# A nanobody against a GSKIP domain-containing protein: substitutions at the interface

The target is the GSKIP domain-containing protein from *Ogataea*.

Target sequence: MDQYYELQQVTREYDEGSFFSKIEVDKNELQIDLTTLECEHYIVKVCENGWYTNTSTQYFPTFESLANHISPRFQQQWLIRVNEKLHAI

Starting nanobody, the first reference, numbered sequentially: EVQLVESGGGLVQAGESLRLSCAASGSSIRDMVVGWYRQPPGKQREGVAAIYNEAFTNYAESVKGRFAISKANAKNTVYLQMNSLRPEDTAVYYCKVDLVYSSYWGQGTQVTVSS

Structures and effects on binding alike come from computation by a structure prediction model; no binding was measured.

## CDR1 and the tip of CDR3

Introduced into this binder, glutamate in place of Ser28 (CDR1) and serine in place of Leu99 (CDR3) are together predicted to be a large setback for binding, so the reference stays as it is. Position 28 remains at the margin, near the target's Pro61 and Thr62. Leu99 lies against target Glu13 and Trp78; Ser99 loses both and only grazes Lys85. Serine is probably too short to replace leucine's contacts.

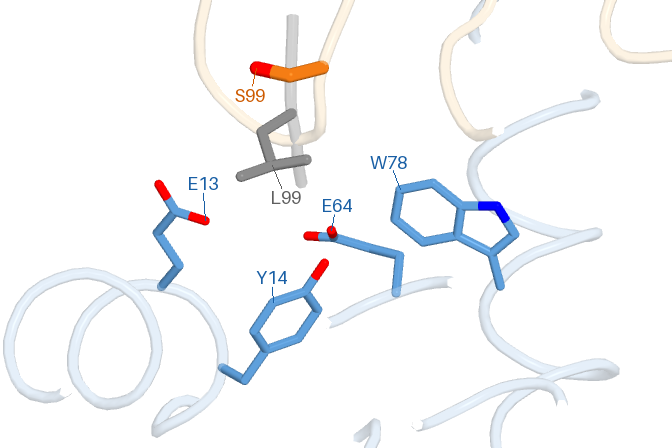
Serine in place of Leu99, with the old side chain gray, the new one orange and the target's Glu13, Tyr14, Glu64 and Trp78 blue. The close-ups each come from a single predicted structure, whose polar contacts are dashed; a bond that most other predictions lack is treated as absent in the text.

When threonine in place of Ser28 and lysine in place of Tyr59 (CDR2) are modelled, the predicted complex with the target is essentially unaffected, and the reference is retained. Thr28 makes only slight contact with the target's Pro61 and Thr62, while residue 59 stays at the edge of Ile89 before and after. Both side chains lie at the periphery, which may be why their chemistry matters little.

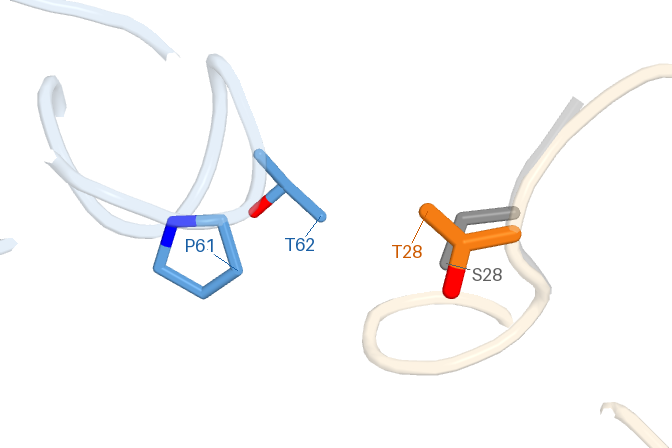
Threonine in place of Ser28, shown with the target's Pro61 and Thr62.

## CDR2 and CDR3 across the target surface

Under the variant with methionine in place of Phe56 (CDR2) and isoleucine in place of Val100 (CDR3), interaction with the target is predicted to be favoured, and both substitutions enter the reference. Phe56 rests on target Leu86; Met56 reaches Leu79 as well. Ile100 keeps its predecessor's contacts with Glu13, Tyr14, Phe19 and Trp78 and adds one with the side chain of Arg81. Isoleucine's extra carbon may contribute hydrophobic contact, but the pair was modelled together, so neither change earns the credit alone.

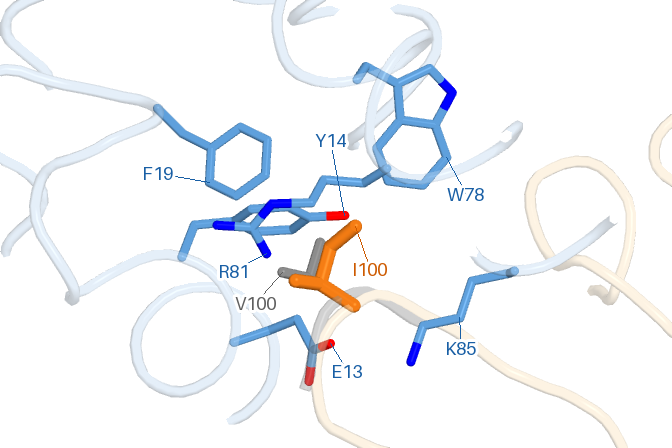
Isoleucine in place of Val100, shown with the target's Glu13, Tyr14, Phe19, Trp78, Arg81 and Lys85.

With arginine in place of both Leu99 and Tyr101 in CDR3, binding to the target is tentatively predicted to improve, and both arginines are carried forward. Arg99 gives up Leu99's contact with target Trp78 but keeps Glu13 and forms a salt bridge with Glu64. Tyr101 had hydrogen bonds to target Glu16 and Arg81; Arg101 instead forms a salt bridge with Asp15, while its backbone still bonds to Glu13. Positive charge facing an acidic part of the target is a plausible reason for the gain.

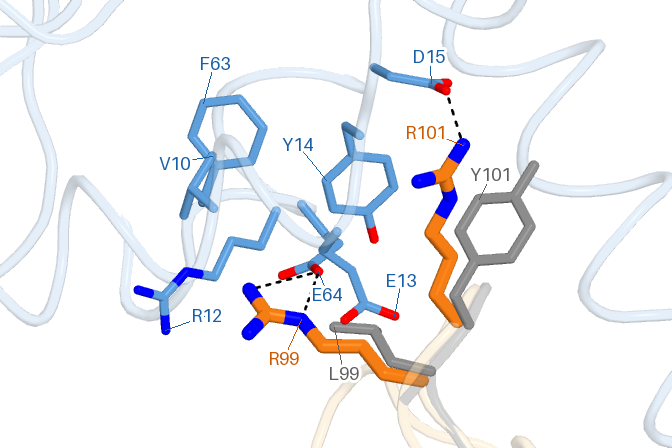
Arginine in place of Leu99 and Tyr101, shown with the target's Val10, Arg12, Glu13, Tyr14, Asp15, Phe63 and Glu64.

## The CDR1 edge and the far side of CDR3

Binding to the target under arginine in place of Asn58 (CDR2) and phenylalanine in place of Arg101 is predicted to be impaired, and the reference stands. Asn58's side chain bonds to the backbone of target Leu86; Arg58 bonds to His87 instead and leaves Ile89. Phe101 keeps the backbone bond to Glu13 and gains contact with Gly17, Phe19 and Arg81, but loses the salt bridge with Asp15. An uncharged ring cannot replace that charge pairing, which may be part of the cost.

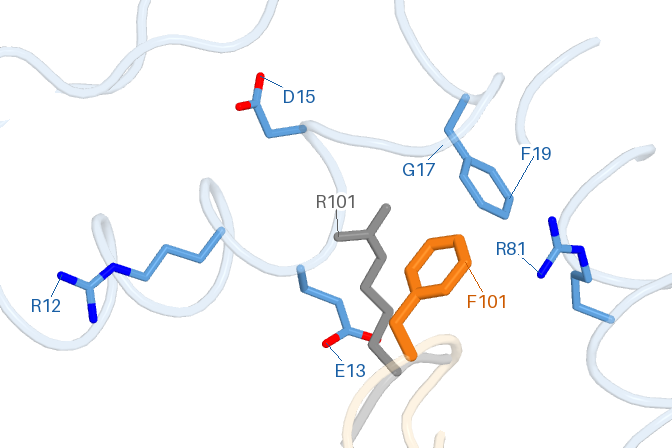
Phenylalanine in place of Arg101, shown with the target's Arg12, Glu13, Asp15, Gly17, Phe19 and Arg81.

Introduced into this binder, leucine in place of Asp31 (CDR1) and phenylalanine in place of Arg101 are predicted to be a large setback for binding; neither is kept. Asp31 hydrogen-bonds to target Thr62 and also touches Glu64 and Trp78. Leu31, whose side chain cannot form such a bond, sits against Glu64 and Ser65. Phe101 this time loses its backbone bond to Glu13 as well as the salt bridge. The two losses cannot be separated.

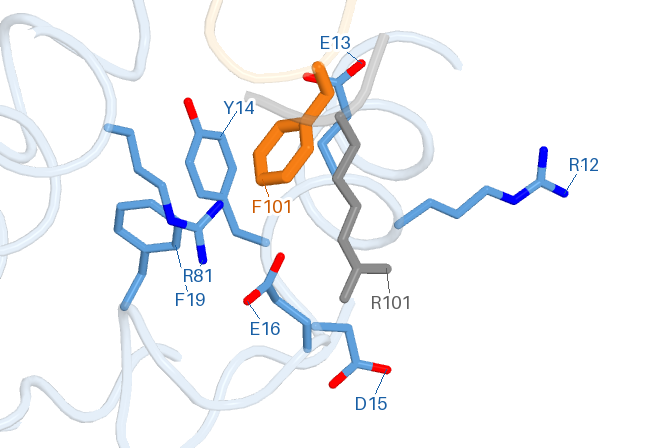
Phenylalanine in place of Arg101, shown with the target's Arg12, Glu13, Tyr14, Asp15, Glu16, Phe19 and Arg81.

When asparagine in place of Asp31 and arginine in place of Ser102 (CDR3) are modelled, the complex with the target is predicted to be destabilized, and the reference is unchanged. Asn31 preserves the hydrogen bond to target Thr62. Ser102 bonds to Glu13 through both backbone and side chain; Arg102 exchanges these for a salt bridge with Glu13 and new bonds to Gln9. The contacts alone do not explain the loss, since the new arginine appears well engaged.

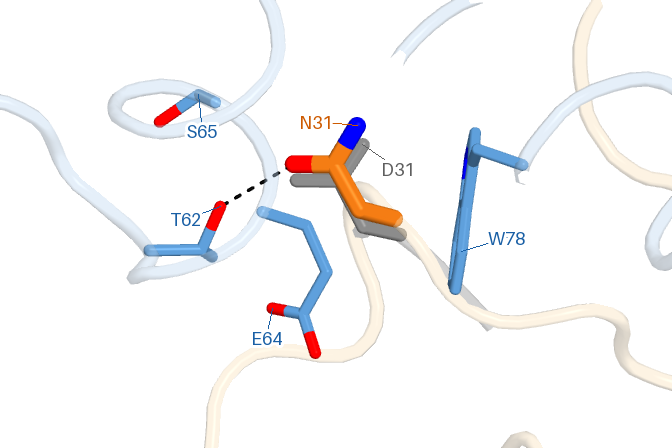
Asparagine in place of Asp31, shown with the target's Thr62, Glu64, Ser65 and Trp78.

## Around Trp78 and Glu13

Under the variant with valine in place of Ser28 and leucine in place of Tyr52 (CDR2), interaction with the target is predicted to be favoured, and both substitutions join the reference. Val28 now rests on target Thr62, which Ser28 only grazed. Leu52 covers the same two residues as Tyr52, Trp78 and Val82. A hydrophobic side chain suits that nonpolar surface, though the variant does not show which substitution matters more.

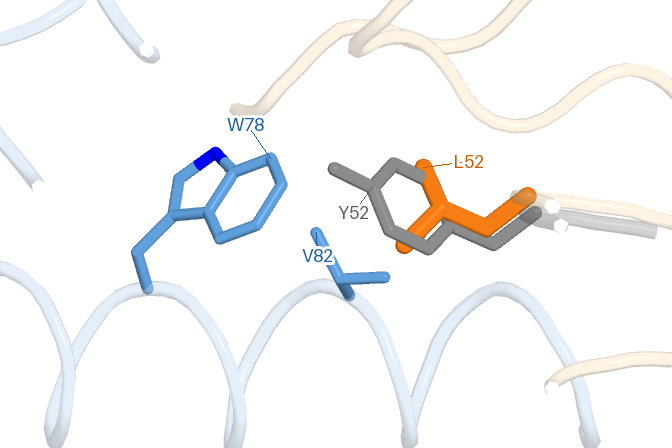
Leucine in place of Tyr52, shown with the target's Trp78 and Val82.

With phenylalanine in place of Met56 and valine in place of Ile100, a return to the starting residues, binding to the target is tentatively predicted to be unchanged; the reference keeps methionine and isoleucine. Phe56 loses most of its contact with target Leu79 and Leu86. Val100 still lies against Glu13, Tyr14, Phe19 and Arg81 but leaves Trp78. In this altered background, the earlier gain from the opposite pair has no clear counterpart, and the contacts do not say why.

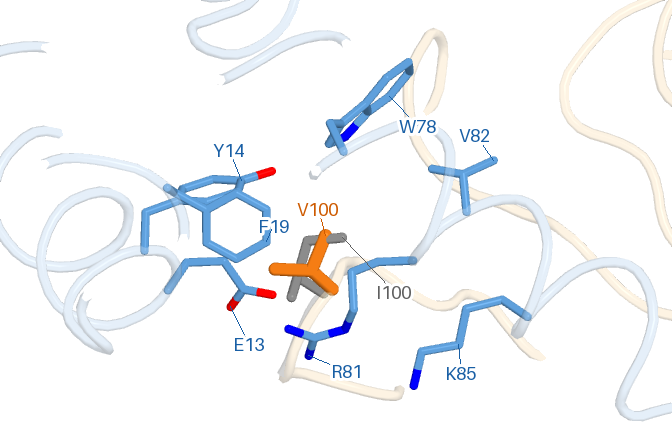
Valine in place of Ile100, shown with the target's Glu13, Tyr14, Phe19, Trp78, Arg81, Val82 and Lys85.

Binding to the target under glutamate in place of Asp98 and alanine in place of Ser102, both in CDR3, is predicted to be preserved, and the reference is retained. Asp98 touches target Lys85; the longer Glu98 forms a salt bridge with it. Ala102 loses the side-chain hydrogen bond to Glu13 but keeps the backbone one. The new charge pairing may offset the lost bond, although each effect could also be small.

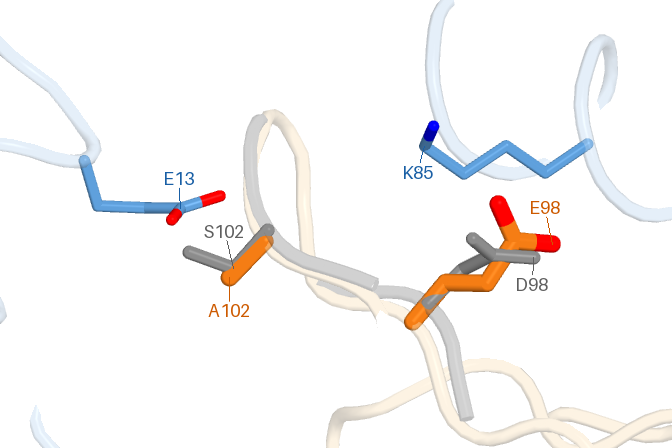
Glutamate in place of Asp98 and alanine in place of Ser102, shown with the target's Glu13 and Lys85.

## The helix from Trp78 to His87

Introduced into this binder, tryptophan in place of Leu52 and lysine in place of Arg99 are predicted to be a large setback for binding, and the reference remains. Trp52 holds target Trp78 and Val82 and adds Leu79, while neighbouring Met56 loses Leu79. Lys99 still touches Glu13 but no longer forms the salt bridge with Glu64. That missing salt bridge is a plausible cost, with the bulk at position 52 a second possibility.

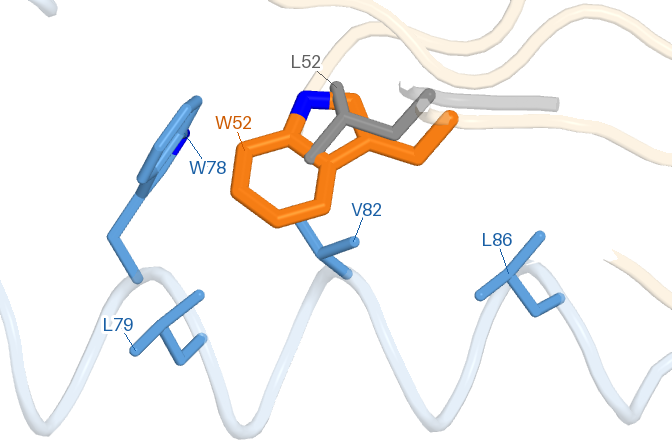
Tryptophan in place of Leu52, shown with the target's Trp78, Leu79, Val82 and Leu86.

When leucine in place of Asn58 and lysine in place of Arg99 are modelled, the complex is predicted to be strongly destabilized, and neither is adopted. Leu58 touches target Leu86 and His87 but cannot make Asn58's side-chain bond to the Leu86 backbone. Lys99 again lacks the salt bridge with Glu64. Both losses may weigh on the result; Lys99 is common to this variant and the previous one, but isolated in neither.

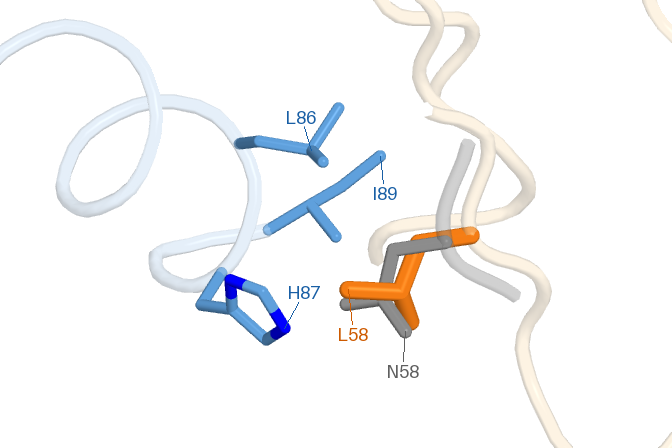
Leucine in place of Asn58, shown with the target's Leu86, His87 and Ile89.

Under the variant with histidine in place of Val33 (CDR1) and glycine in place of Leu52, interaction with the target is predicted to be strongly disfavoured, so the reference holds. His33 keeps target Lys85 and Leu86 but loses Val82. Gly52 leaves Trp78 entirely and only skims Val82 and Leu86. Glycine has no side chain with which to fill the space leucine occupied, a likely contributor.

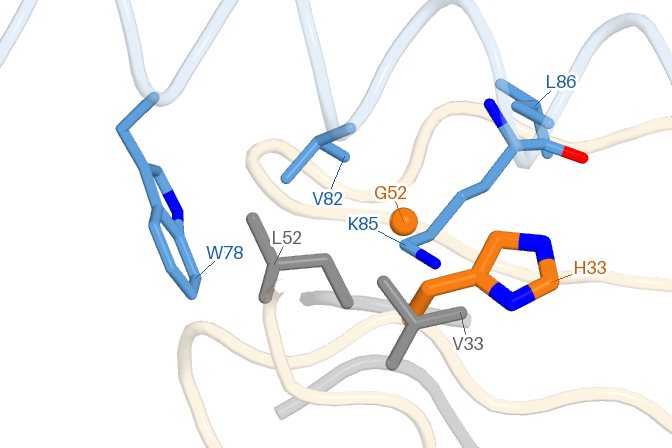
Histidine in place of Val33 and glycine in place of Leu52, shown with the target's Trp78, Val82, Lys85 and Leu86.

With aspartate in place of both Asn58 and Tyr59, binding to the target is tentatively predicted to be unchanged, and the reference is kept. Asp58 gives up the bond to the Leu86 backbone but gains one to target His87. Asp59 remains at the fringe of Ile89, as Tyr59 was. One hydrogen bond replacing another may explain the even result.

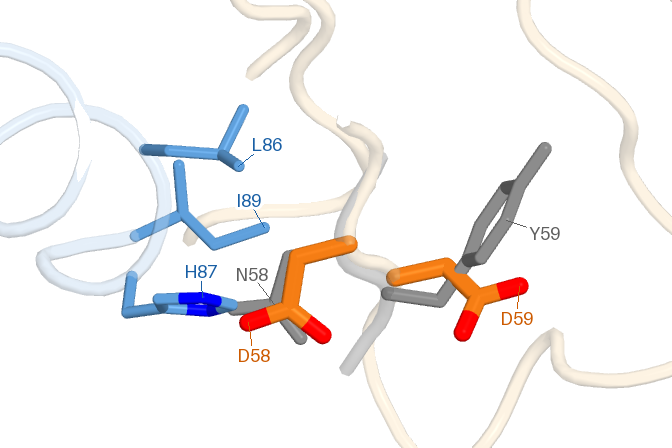
Aspartate in place of Asn58 and Tyr59, shown with the target's Leu86, His87 and Ile89.

## Between CDR2 and CDR3

Binding to the target under tyrosine in place of Leu52 and tyrosine in place of Arg101 is predicted to be severely impaired, and the reference is not altered. Tyr52 gains a hydrogen bond to target Trp78 and touches Leu86. Tyr101 bonds to Arg81 and touches Glu16, but loses the arginine side chain's bond to the Arg12 backbone. Several contacts are gained, so the list does not account for so large a loss.

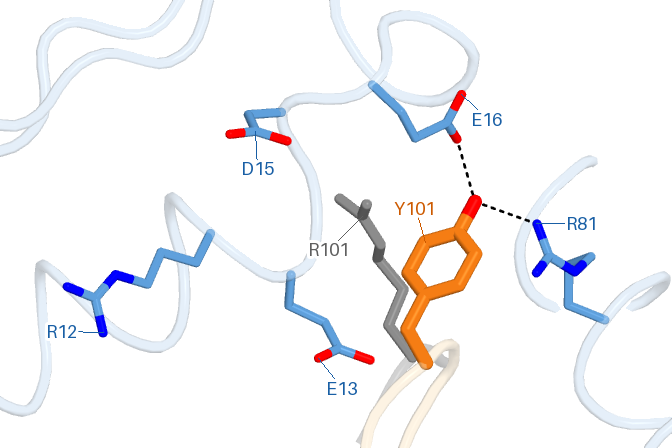
Tyrosine in place of Arg101, shown with the target's Arg12, Glu13, Asp15, Glu16 and Arg81.

Introduced into this binder, threonine in place of Val28 and lysine in place of Ile51 (CDR2) are predicted to be a neutral change for binding, and the reference stays. Thr28 has weaker contact with target Thr62 than Val28 does, but Arg30 now touches that residue. Position 51 only brushes Leu86, with either side chain. Its marginal place probably lets it accept a charge.

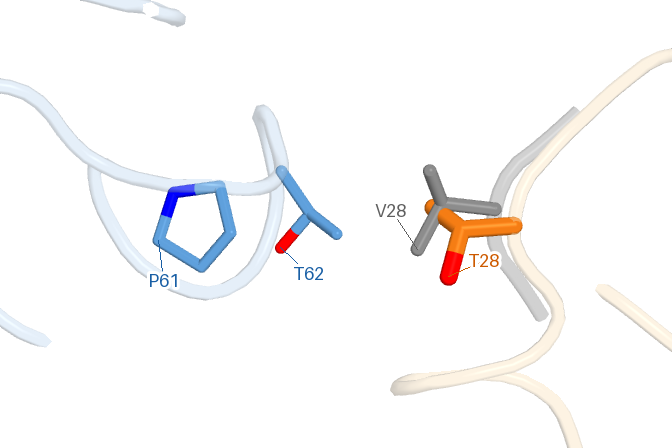
Threonine in place of Val28, shown with the target's Pro61 and Thr62.

When glycine in place of Leu52 and valine in place of Ile100 are modelled, the complex with the target is predicted to be strongly destabilized, and the reference stands. Gly52 again loses target Trp78. Val100 keeps its backbone bonds to Glu13 and Lys85, along with contacts to Tyr14, Phe19 and Trp78. Since valine at 100 was neutral alongside Phe56, the missing side chain at 52 is the likelier cause.

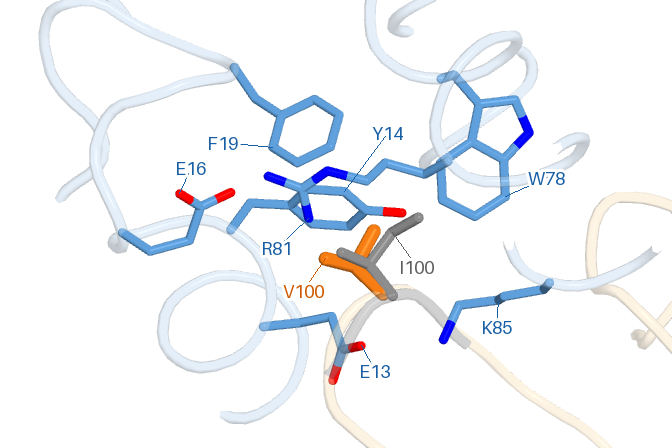
Valine in place of Ile100, shown with the target's Glu13, Tyr14, Glu16, Phe19, Trp78, Arg81 and Lys85.

## What this target wants from a binder

The best design carries Val28, Leu52, Met56, Arg99, Ile100 and Arg101, and is predicted to bind far better than the starting nanobody.

Final nanobody sequence: EVQLVESGGGLVQAGESLRLSCAASGSVIRDMVVGWYRQPPGKQREGVAAILNEAMTNYAESVKGRFAISKANAKNTVYLQMNSLRPEDTAVYYCKVDRIRSSYWGQGTQVTVSS

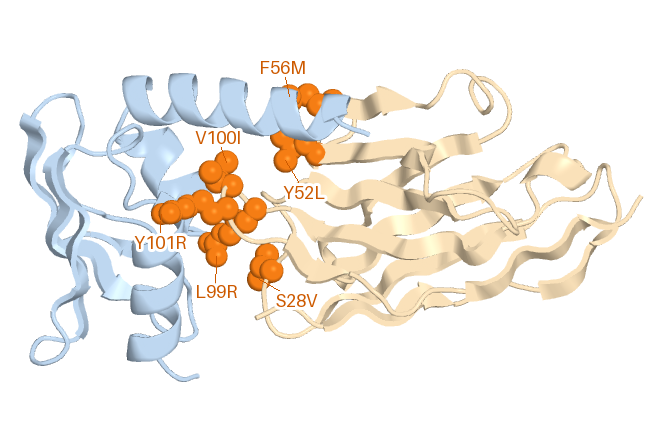
The whole final complex, with the target pale blue, the binder pale orange and the side chains that differ from the start as orange spheres.

The predictions favor a hydrophobic centre flanked by polar and charged contacts. At binder position 52, a mid-sized hydrophobic side chain such as leucine suits target Trp78 and Val82; glycine accompanies a large loss in both variants that carry it. Position 100 wants a branched hydrophobic residue, with isoleucine and valine both workable. Position 56 accepts methionine or phenylalanine.

Position 99 appears to want arginine, which can pair with target Glu64. Serine and lysine there both accompany large losses, though always with a second substitution. Arginine also looks preferable at 101, where phenylalanine and tyrosine appear only in weaker variants, again never alone.

Asp31 and Asn58 are best kept for their hydrogen bonds to target Thr62 and the Leu86 backbone, although aspartate is tolerated at 58. Ser102 can become alanine alongside Glu98, whereas arginine there is doubtful. Positions 28, 51 and 59 sit at the margin and tolerate several side chains, so they offer room for change but little expected gain. The main things to avoid are emptying position 52 and giving up the positive charge at 101 or the salt bridge at 99.